The binder, a nanobody, covered a mixed surface on a HigB family toxin of a type II toxin-antitoxin system: an N-terminal strand and the helix after it, neighbouring strands, and a helix and loop near the C terminus. Hydrophobic side chains lay there among charged ones and exposed backbone groups.

Target sequence: MRIIARNTITDFAANHPETRAPLEHWFRITKAAEWNTPQEVLASFSKSKVLNAERVRFEIGGGDYRLIAAFDFRRKIVFIKFIGTHAEYDRIDALTVSKH

Starting nanobody: EVQLVESGGGVVQPGGSLRLSCAASGFTVSDYDMFWYRQAAGIERELIASIDSDGDRYYADSVKGRFTISRDNSENTMYLQMNSLRAEDTGLYYCVKILIEETWGFIYRLVWGQGTLVTVSS

Computed backbone of the complex, before any changes:
Amino acid sequence: MRIIARNTITDFAANHPETRAPLEHWFRITKAAEWNTPQEVLASFSKSKVLNAERVRFEIGGGDYRLIAAFDFRRKIVFIKFIGTHAEYDRIDALTVSKH
Amino acid sequence: EVQLVESGGGVVQPGGSLRLSCAASGFTVSDYDMFWYRQAAGIERELIASIDSDGDRYYADSVKGRFTISRDNSENTMYLQMNSLRAEDTGLYYCVKILIEETWGFIYRLVWGQGTLVTVSS
Repeated sequence: MRIIARNTITDFAANHPETRAPLEHWFRITKAAEWNTPQEVLASFSKSKVLNAERVRFEIGGGDYRLIAAFDFRRKIVFIKFIGTHAEYDRIDALTVSKH
Repeated sequence: EVQLVESGGGVVQPGGSLRLSCAASGFTVSDYDMFWYRQAAGIERELIASIDSDGDRYYADSVKGRFTISRDNSENTMYLQMNSLRAEDTGLYYCVKILIEETWGFIYRLVWGQGTLVTVSS
């Protein structure tokens, strides 16, 4: 998948160093993947949750962090929309955050 | 202040070439992932090329082999070299960067330039 964008992960990890390894793991797996459906994403990330036709929420760092990505499966593009703590995730609308 | 200023658009015949420039200010181009989008009339904006901070490049299938993204760190400028232009390449071309909003966690939005018009006509 093409990931928009790598620096979203590196910027977050600079502020949360404990997330660097799990975010790099997520990035490596996702970059190498050729997913066609949300169900294929769940096969690689079994603790993730399909939010709608394009959005998936991931658990990062043993569940302390949440990552929201929007998928264009036809073009093989992934847009990172949000990274934050579990508490921060509970305060946003996962379906509409960064809806661009 | 982050600014993106596109230039180099114009009118060209099919099979021609253009080089688009994106002059950046308020950040260092080599430190960030950078993007080119285009918009044809009546169509949603399409991601056509990107270059990441490691220099890894991506192209949409519609432009692969014809377009080349690059950057010049001494000029703090990103480029799009467009060769073998076709009528379907006509549109408004945008330079794009990620903006981080730190409210509840990190929210990632796009910063857009003003666009530069490319017209491919016979």

All structures and binding outcomes here were predicted by computer, and none was measured. Numbering runs sequentially along each chain, with no antibody scheme applied, and residues belong to the binder unless marked as the target's.

At the start, CDR1 and CDR2 lay mainly over the target's N-terminal segment, while CDR3 reached the helices and paired its backbone with target Lys81 and Ile83. Each variant was made from, and compared with, the best design so far, called the incumbent.

## Variant 1: position 108

Changing Tyr108 to Phe in CDR3 left the modelled interface about level, and the starting design stayed. Removing the hydroxyl cost a hydrogen bond to the backbone of target Thr8, but the ring still lay against that residue and the target strand from Ile80 to Ile83. The hydroxyl therefore seemed dispensable.

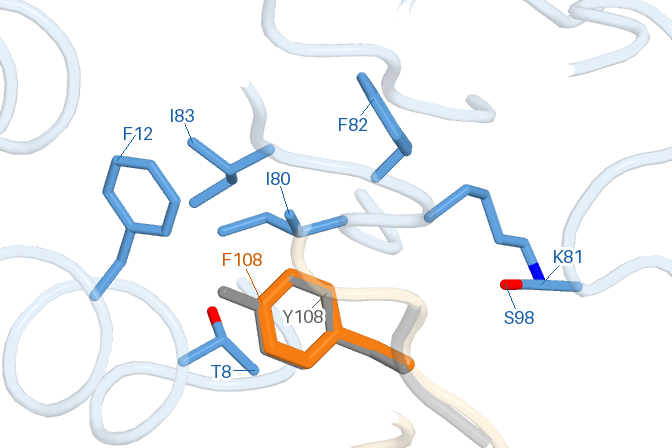
Tyr108 to Phe, with the old side chain gray, the new one orange and target residues, including Thr8, Ile80 and Lys81, blue. The close-ups each come from a single predicted structure, whose polar contacts are dashed; the text counts only contacts that most of the models share.

## Variant 2: positions 54 and 58

With Asp54 to Phe and Tyr58 to Ile in CDR2, the modelled interface deteriorated sharply. Asp54 had formed a salt bridge with target Arg6, and Tyr58 had rested against target Arg2. The variant could not be placed reliably and was dropped. Losing the charge, the tyrosine ring or both may have been responsible.

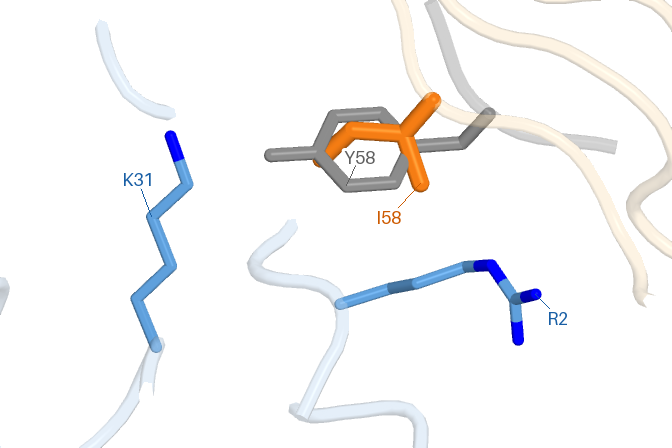
Tyr58 to Ile, with target Arg2 and Lys31.

## Variant 3: positions 57 and 106

Arg57 to Ile in CDR2 and Phe106 to Tyr in CDR3 improved the modelled interface, and both were carried forward. Position 57 had no consistent target contact before or after. Tyr106 preserved the ring's packing against target Asp11 and Phe12 and added a hydrogen bond to target Asn15. A hydroxyl plausibly suited this partly polar helix, though neither change was tested alone.

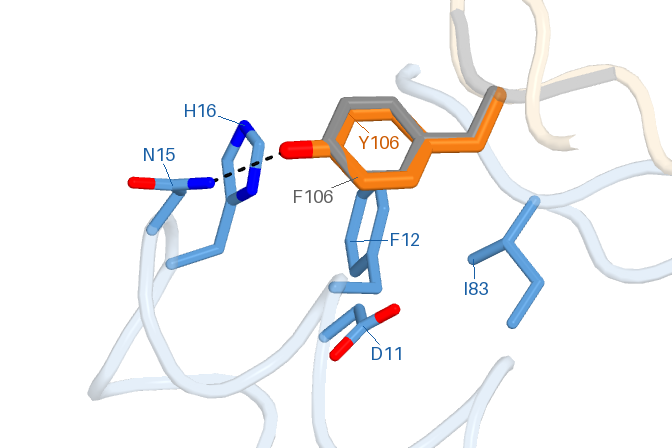
Phe106 to Tyr, beside target Asp11, Phe12 and Asn15.

## Variant 4: positions 35 and 52

Phe35 to Ser in CDR1, paired with Asp52 to Trp in CDR2, made the modelled interface deteriorate greatly, so the incumbent stood. Phe35 had covered target Ile4 and Ala5, while Asp52 had only grazed target Arg6. No dependable binding arrangement emerged. Serine may have uncovered a hydrophobic patch, or tryptophan may have been too bulky.

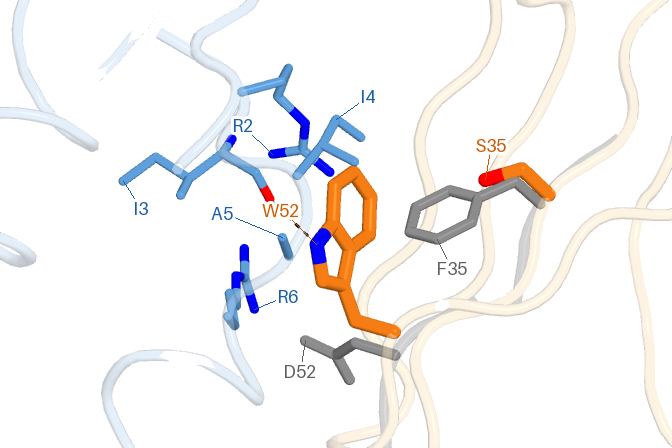
Phe35 to Ser and Asp52 to Trp, along target Arg2 to Arg6.

## Variant 5: position 105

Gly105 to Lys in CDR3 brought a large deterioration in the modelled interface and was rejected. The glycine backbone had hydrogen-bonded to target Glu88, whereas the lysine variant had no trustworthy placement. Glycine needs little room and adopts conformations that other residues resist, and the loop probably depended on one of these properties.

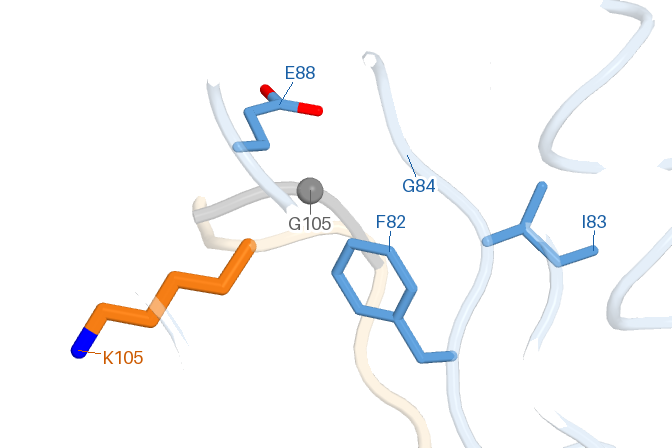
Gly105 to Lys, near target Ile83, Gly84 and Glu88.

## Variant 6: position 104

After Trp104 to Leu in CDR3, the modelled interface deteriorated, and the incumbent was retained. Leucine touched target Arg91 and Ile92 as tryptophan had, but contacts moved elsewhere: Tyr108 lost its hold on target Thr8, while Ile100 settled against target Asn7 and Thr8. In this setting, the smaller side chain may have altered how the loop sat.

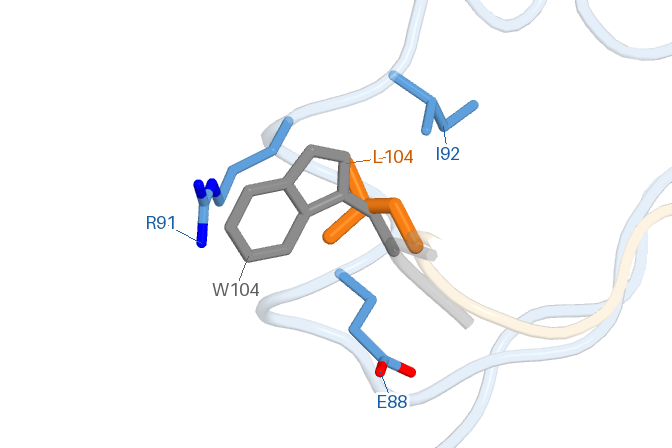
Trp104 to Leu, with target Glu88, Arg91 and Ile92.

## Variant 7: position 109

Arg109 to His in CDR3 made no appreciable difference to the modelled interface and was not adopted. Either side chain lay against target Ser98, suggesting that this contact needed neither arginine's length nor its full positive charge.

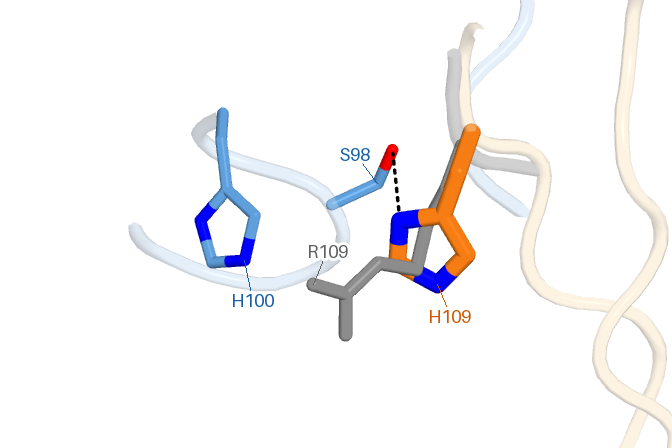
Arg109 to His, beside target Ser98 and His100.

## Variant 8: positions 33 and 109

When Asp33 to Phe in CDR1 accompanied Arg109 to His, the modelled interface deteriorated severely, and the pair was discarded. Asp33 had fitted against target Ala5 and Asn7 and hydrogen-bonded to the backbone of target Arg6. The new contacts could not be assigned reliably. Since His109 alone had been tolerated, the likely cause was the large nonpolar ring in a polar niche.

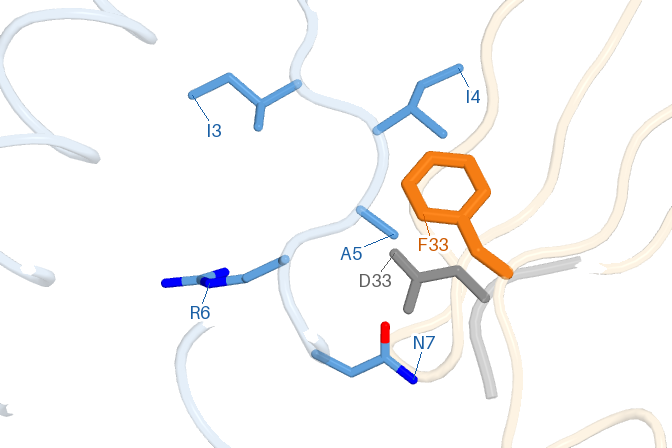
Asp33 to Phe, with target Ala5, Arg6 and Asn7.

## Variant 9: positions 50 and 102

Ser50 to Ile in CDR2 came with Glu102 to Lys in CDR3, and the modelled interface improved, giving a new incumbent. Position 50 exchanged a hydrogen bond to target Arg2 for hydrophobic contact with target Ile4. That arginine instead formed a salt bridge with Asp52 and a hydrogen bond with the Ile57 backbone, while Asp33 lost its bond to target Arg6. Neither residue at 102 engaged the target steadily. The rearrangement around CDR2 offered a plausible explanation, but a contribution from the charge reversal could not be excluded.

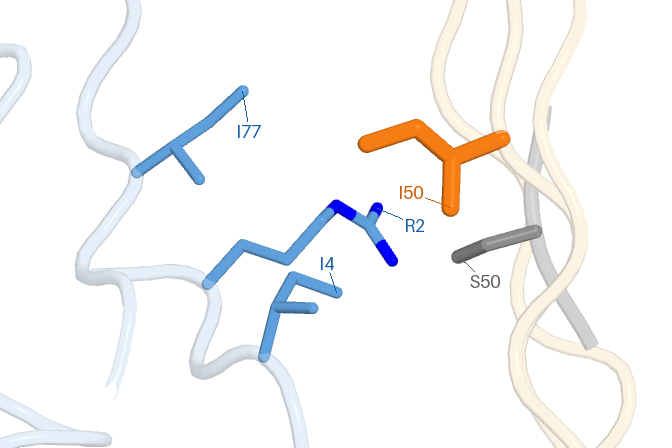
Ser50 to Ile, among target Arg2, Ile4 and Ile77.

## Variant 10: positions 105 and 110

The CDR3 changes Gly105 to Pro and Leu110 to His caused the modelled interface to deteriorate steeply, and neither was kept. Gly105 had bonded through its backbone to target Glu88, and Leu110 had merely brushed target His100. No convincing complex was predicted. The earlier lysine result cast suspicion on the loss of glycine, without clearing His110.

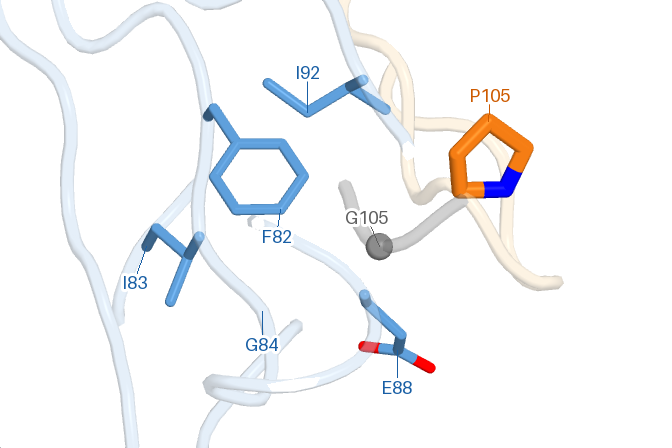
Gly105 to Pro, near target Phe82, Gly84 and Glu88.

## Variant 11: position 106

With Tyr106 to Ile, the modelled interface deteriorated, so tyrosine stayed. Isoleucine still met target Asp11 and Phe12, also reached target Thr8, and kept the backbone bond to target Ile83. However, the hydrogen bond to target Asn15 disappeared, as did the backbone pairing of Tyr108 with target Lys81. Hydrophobic contact alone apparently could not replace a ring with a polar tip.

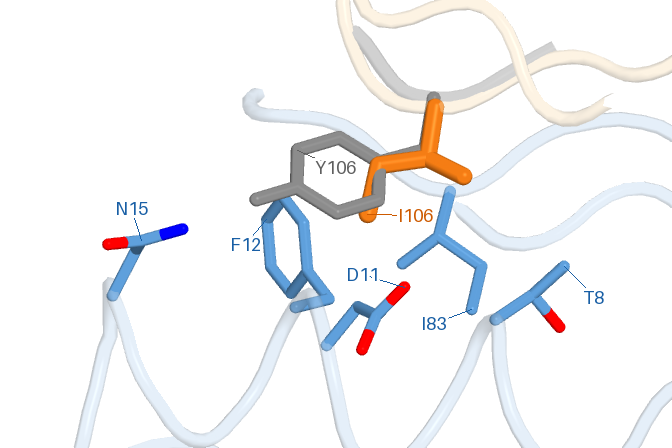
Tyr106 to Ile, with target Thr8, Asp11, Phe12 and Asn15.

## Variant 12: position 108

Changing Tyr108 to Ile improved the modelled interface, and this variant became the incumbent. In the preceding incumbent, tyrosine had lain against target Phe79, Lys81 and Ser98. Isoleucine nestled against target Thr8, Ile80, Lys81 and Phe82 with the backbone hydrogen bonds intact. Nearby, target Asp11 gained a salt bridge from Lys102 and a hydrogen bond from Tyr106. A compact, branched side chain that favors extended backbone may have seated the loop better.

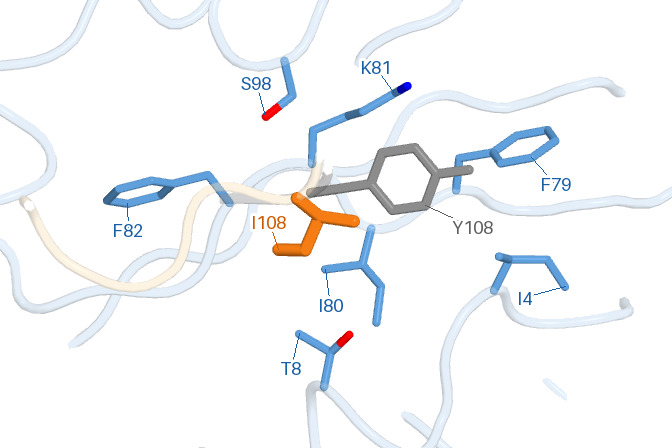
Tyr108 to Ile, with target Thr8, Phe79 to Phe82, and Ser98.

## Variant 13: position 100

Ile100 to Leu in CDR3 left the modelled interface essentially unchanged, and the incumbent remained. Isoleucine had pressed against target Thr8, whereas leucine only skimmed target Thr8 and Asp11. Close hydrophobic packing here seemed to contribute little.

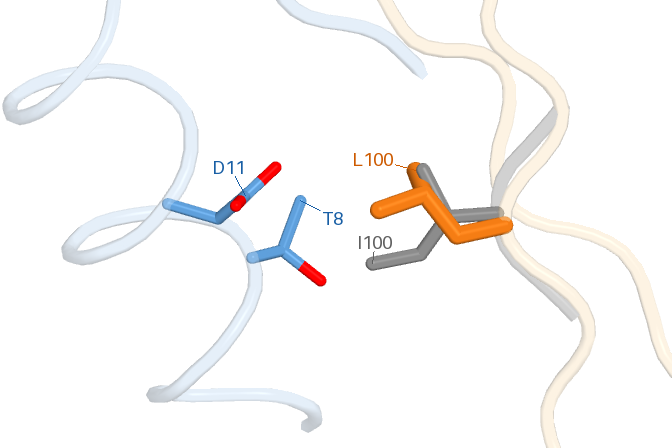
Ile100 to Leu, beside target Thr8 and Asp11.

## Variant 14: positions 100 and 104

Ile100 to Asn was combined with Trp104 to Leu; the modelled interface improved, and both were carried forward. Asn100 stayed against target Thr8 and added hydrogen bonds to target Asn7 and Thr8. Leu104 touched target Glu88, Arg91 and Ile92, where tryptophan had by then touched only the arginine. Leucine had been unfavorable earlier, so the amide's fit to polar neighbours was an attractive explanation. The surrounding design had also changed, however, and leucine might now have helped.

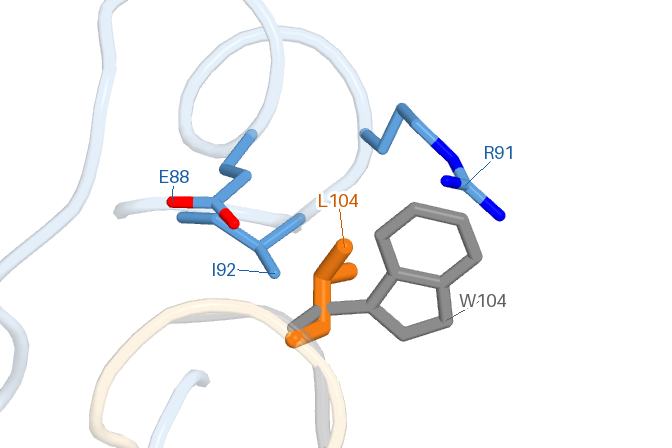
Trp104 to Leu, among target Glu88, Arg91 and Ile92.

## Variant 15: positions 35 and 57

Phe35 to Tyr and Ile57 to Glu led the modelled interface to deteriorate and were set aside. The ring at 35 still met target Ile4, and the backbone at 57 still bonded to target Arg2. Both changes added polarity, but the contacts did not explain the result.

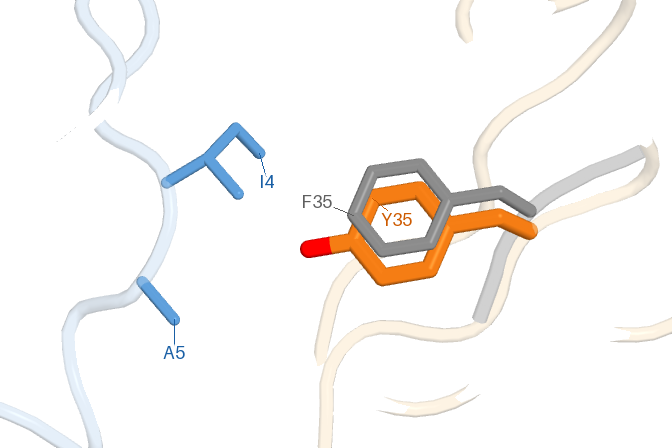
Phe35 to Tyr, beside target Ile4 and Ala5.

## Variant 16: positions 58 and 108

Under Tyr58 to Ser and Ile108 to Val, the modelled interface deteriorated greatly, leaving the incumbent in place. Tyr58 had spanned target Arg2, Arg75 and Ile77, while serine scarcely reached the first of these. Valine kept isoleucine's contacts, but Ile57, Asn100 and Tyr106 lost hydrogen bonds to target Arg2, Asn7 and Asp11, respectively. Removal of the broad ring seemed the likelier cause, though it was not isolated.

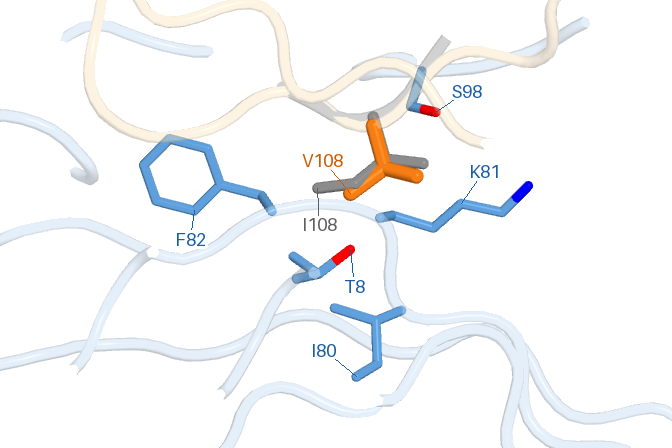
Ile108 to Val, with target Thr8, Ile80, Lys81 and Ser98.

## Variant 17: positions 31 and 57

With Asp31 to Asn in CDR1 and Ile57 to Leu in CDR2, the modelled interface held steady, and neither was adopted. Position 31 remained at the fringe of target Asn7. Position 57 bonded to target Arg2 through its backbone, which probably explained its tolerance of a similar side chain.

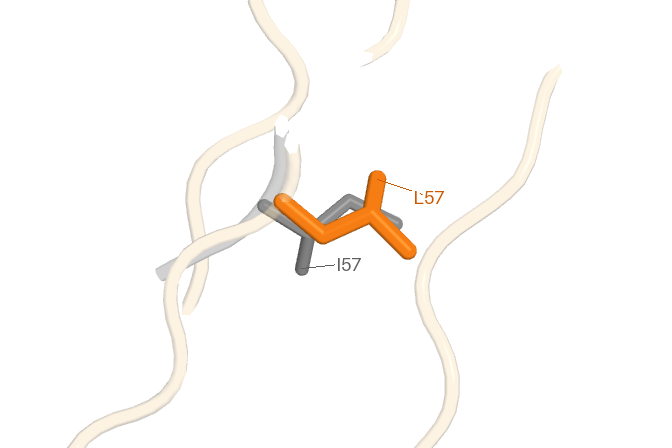
Ile57 to Leu, with no target residue near enough to be drawn.

## Variant 18: positions 106 and 107

Tyr106 to Pro and Ile107 to Glu produced a severe deterioration in the modelled interface and were rejected. Tyr106 had engaged the target's first helix and paired with the backbone of target Ile83, while Ile107 had lain against target Phe82 and Val97. The variant's position on the target was uncertain. Proline lacks both an aromatic ring and a backbone NH, and glutamate brought charge to a hydrophobic site, so either could have been disruptive.

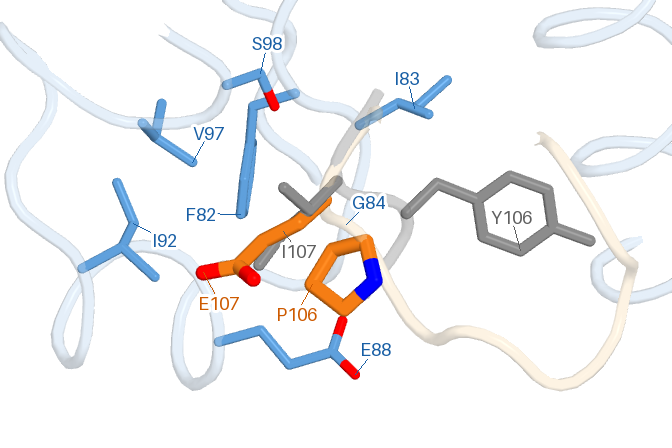
Tyr106 to Pro and Ile107 to Glu, with target Phe82, Ile83 and Val97.

## The design and its target

Variant 14 was the best overall, with a modelled interface greatly improved over the start. It carried Ser50 to Ile, Arg57 to Ile, Ile100 to Asn, Glu102 to Lys, Trp104 to Leu, Phe106 to Tyr and Tyr108 to Ile.

Final sequence: EVQLVESGGGVVQPGGSLRLSCAASGFTVSDYDMFWYRQAAGIERELIAIIDSDGDIYYADSVKGRFTISRDNSENTMYLQMNSLRAEDTGLYYCVKILNEKTLGYIIRLVWGQGTLVTVSS

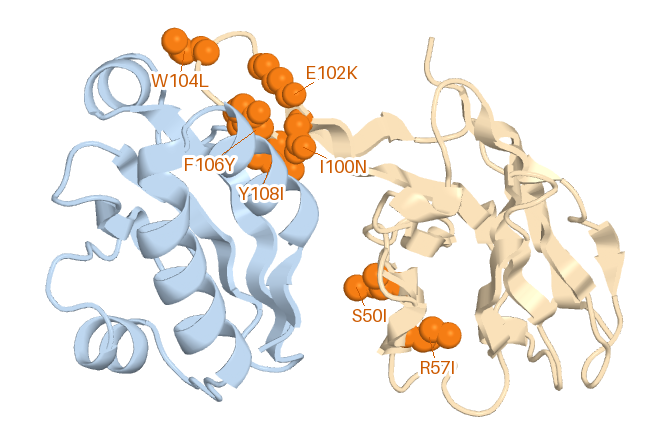
The whole final complex, with the target pale blue, the binder pale orange and side chains that differ from the start as orange spheres.

The predictions favored a CDR3 whose backbone paired with target Lys81 and Ile83. Along it they preferred glycine at 105, tyrosine at 106 reaching target Asp11 and Asn15, and isoleucine at 108, with hydrophobic Ile107 against target Phe82 and Val97. The best design also offered polar partners to the target's first helix, Asn100 and Lys102, although each arrived with another change. The merit of leucine at 104 remained uncertain.

Around target Arg2 and Ile4, the favored arrangement combined hydrophobic Phe35 and Ile50, acidic Asp52 and aromatic Tyr58. Positions 31, 57 and 109 tolerated mild substitutions. The predictions argued against replacing Gly105 or putting a bulky ring at 33 and, on the evidence of paired changes, against stripping the rings from 35 or 58, or bringing proline to 106 and negative charge to 107.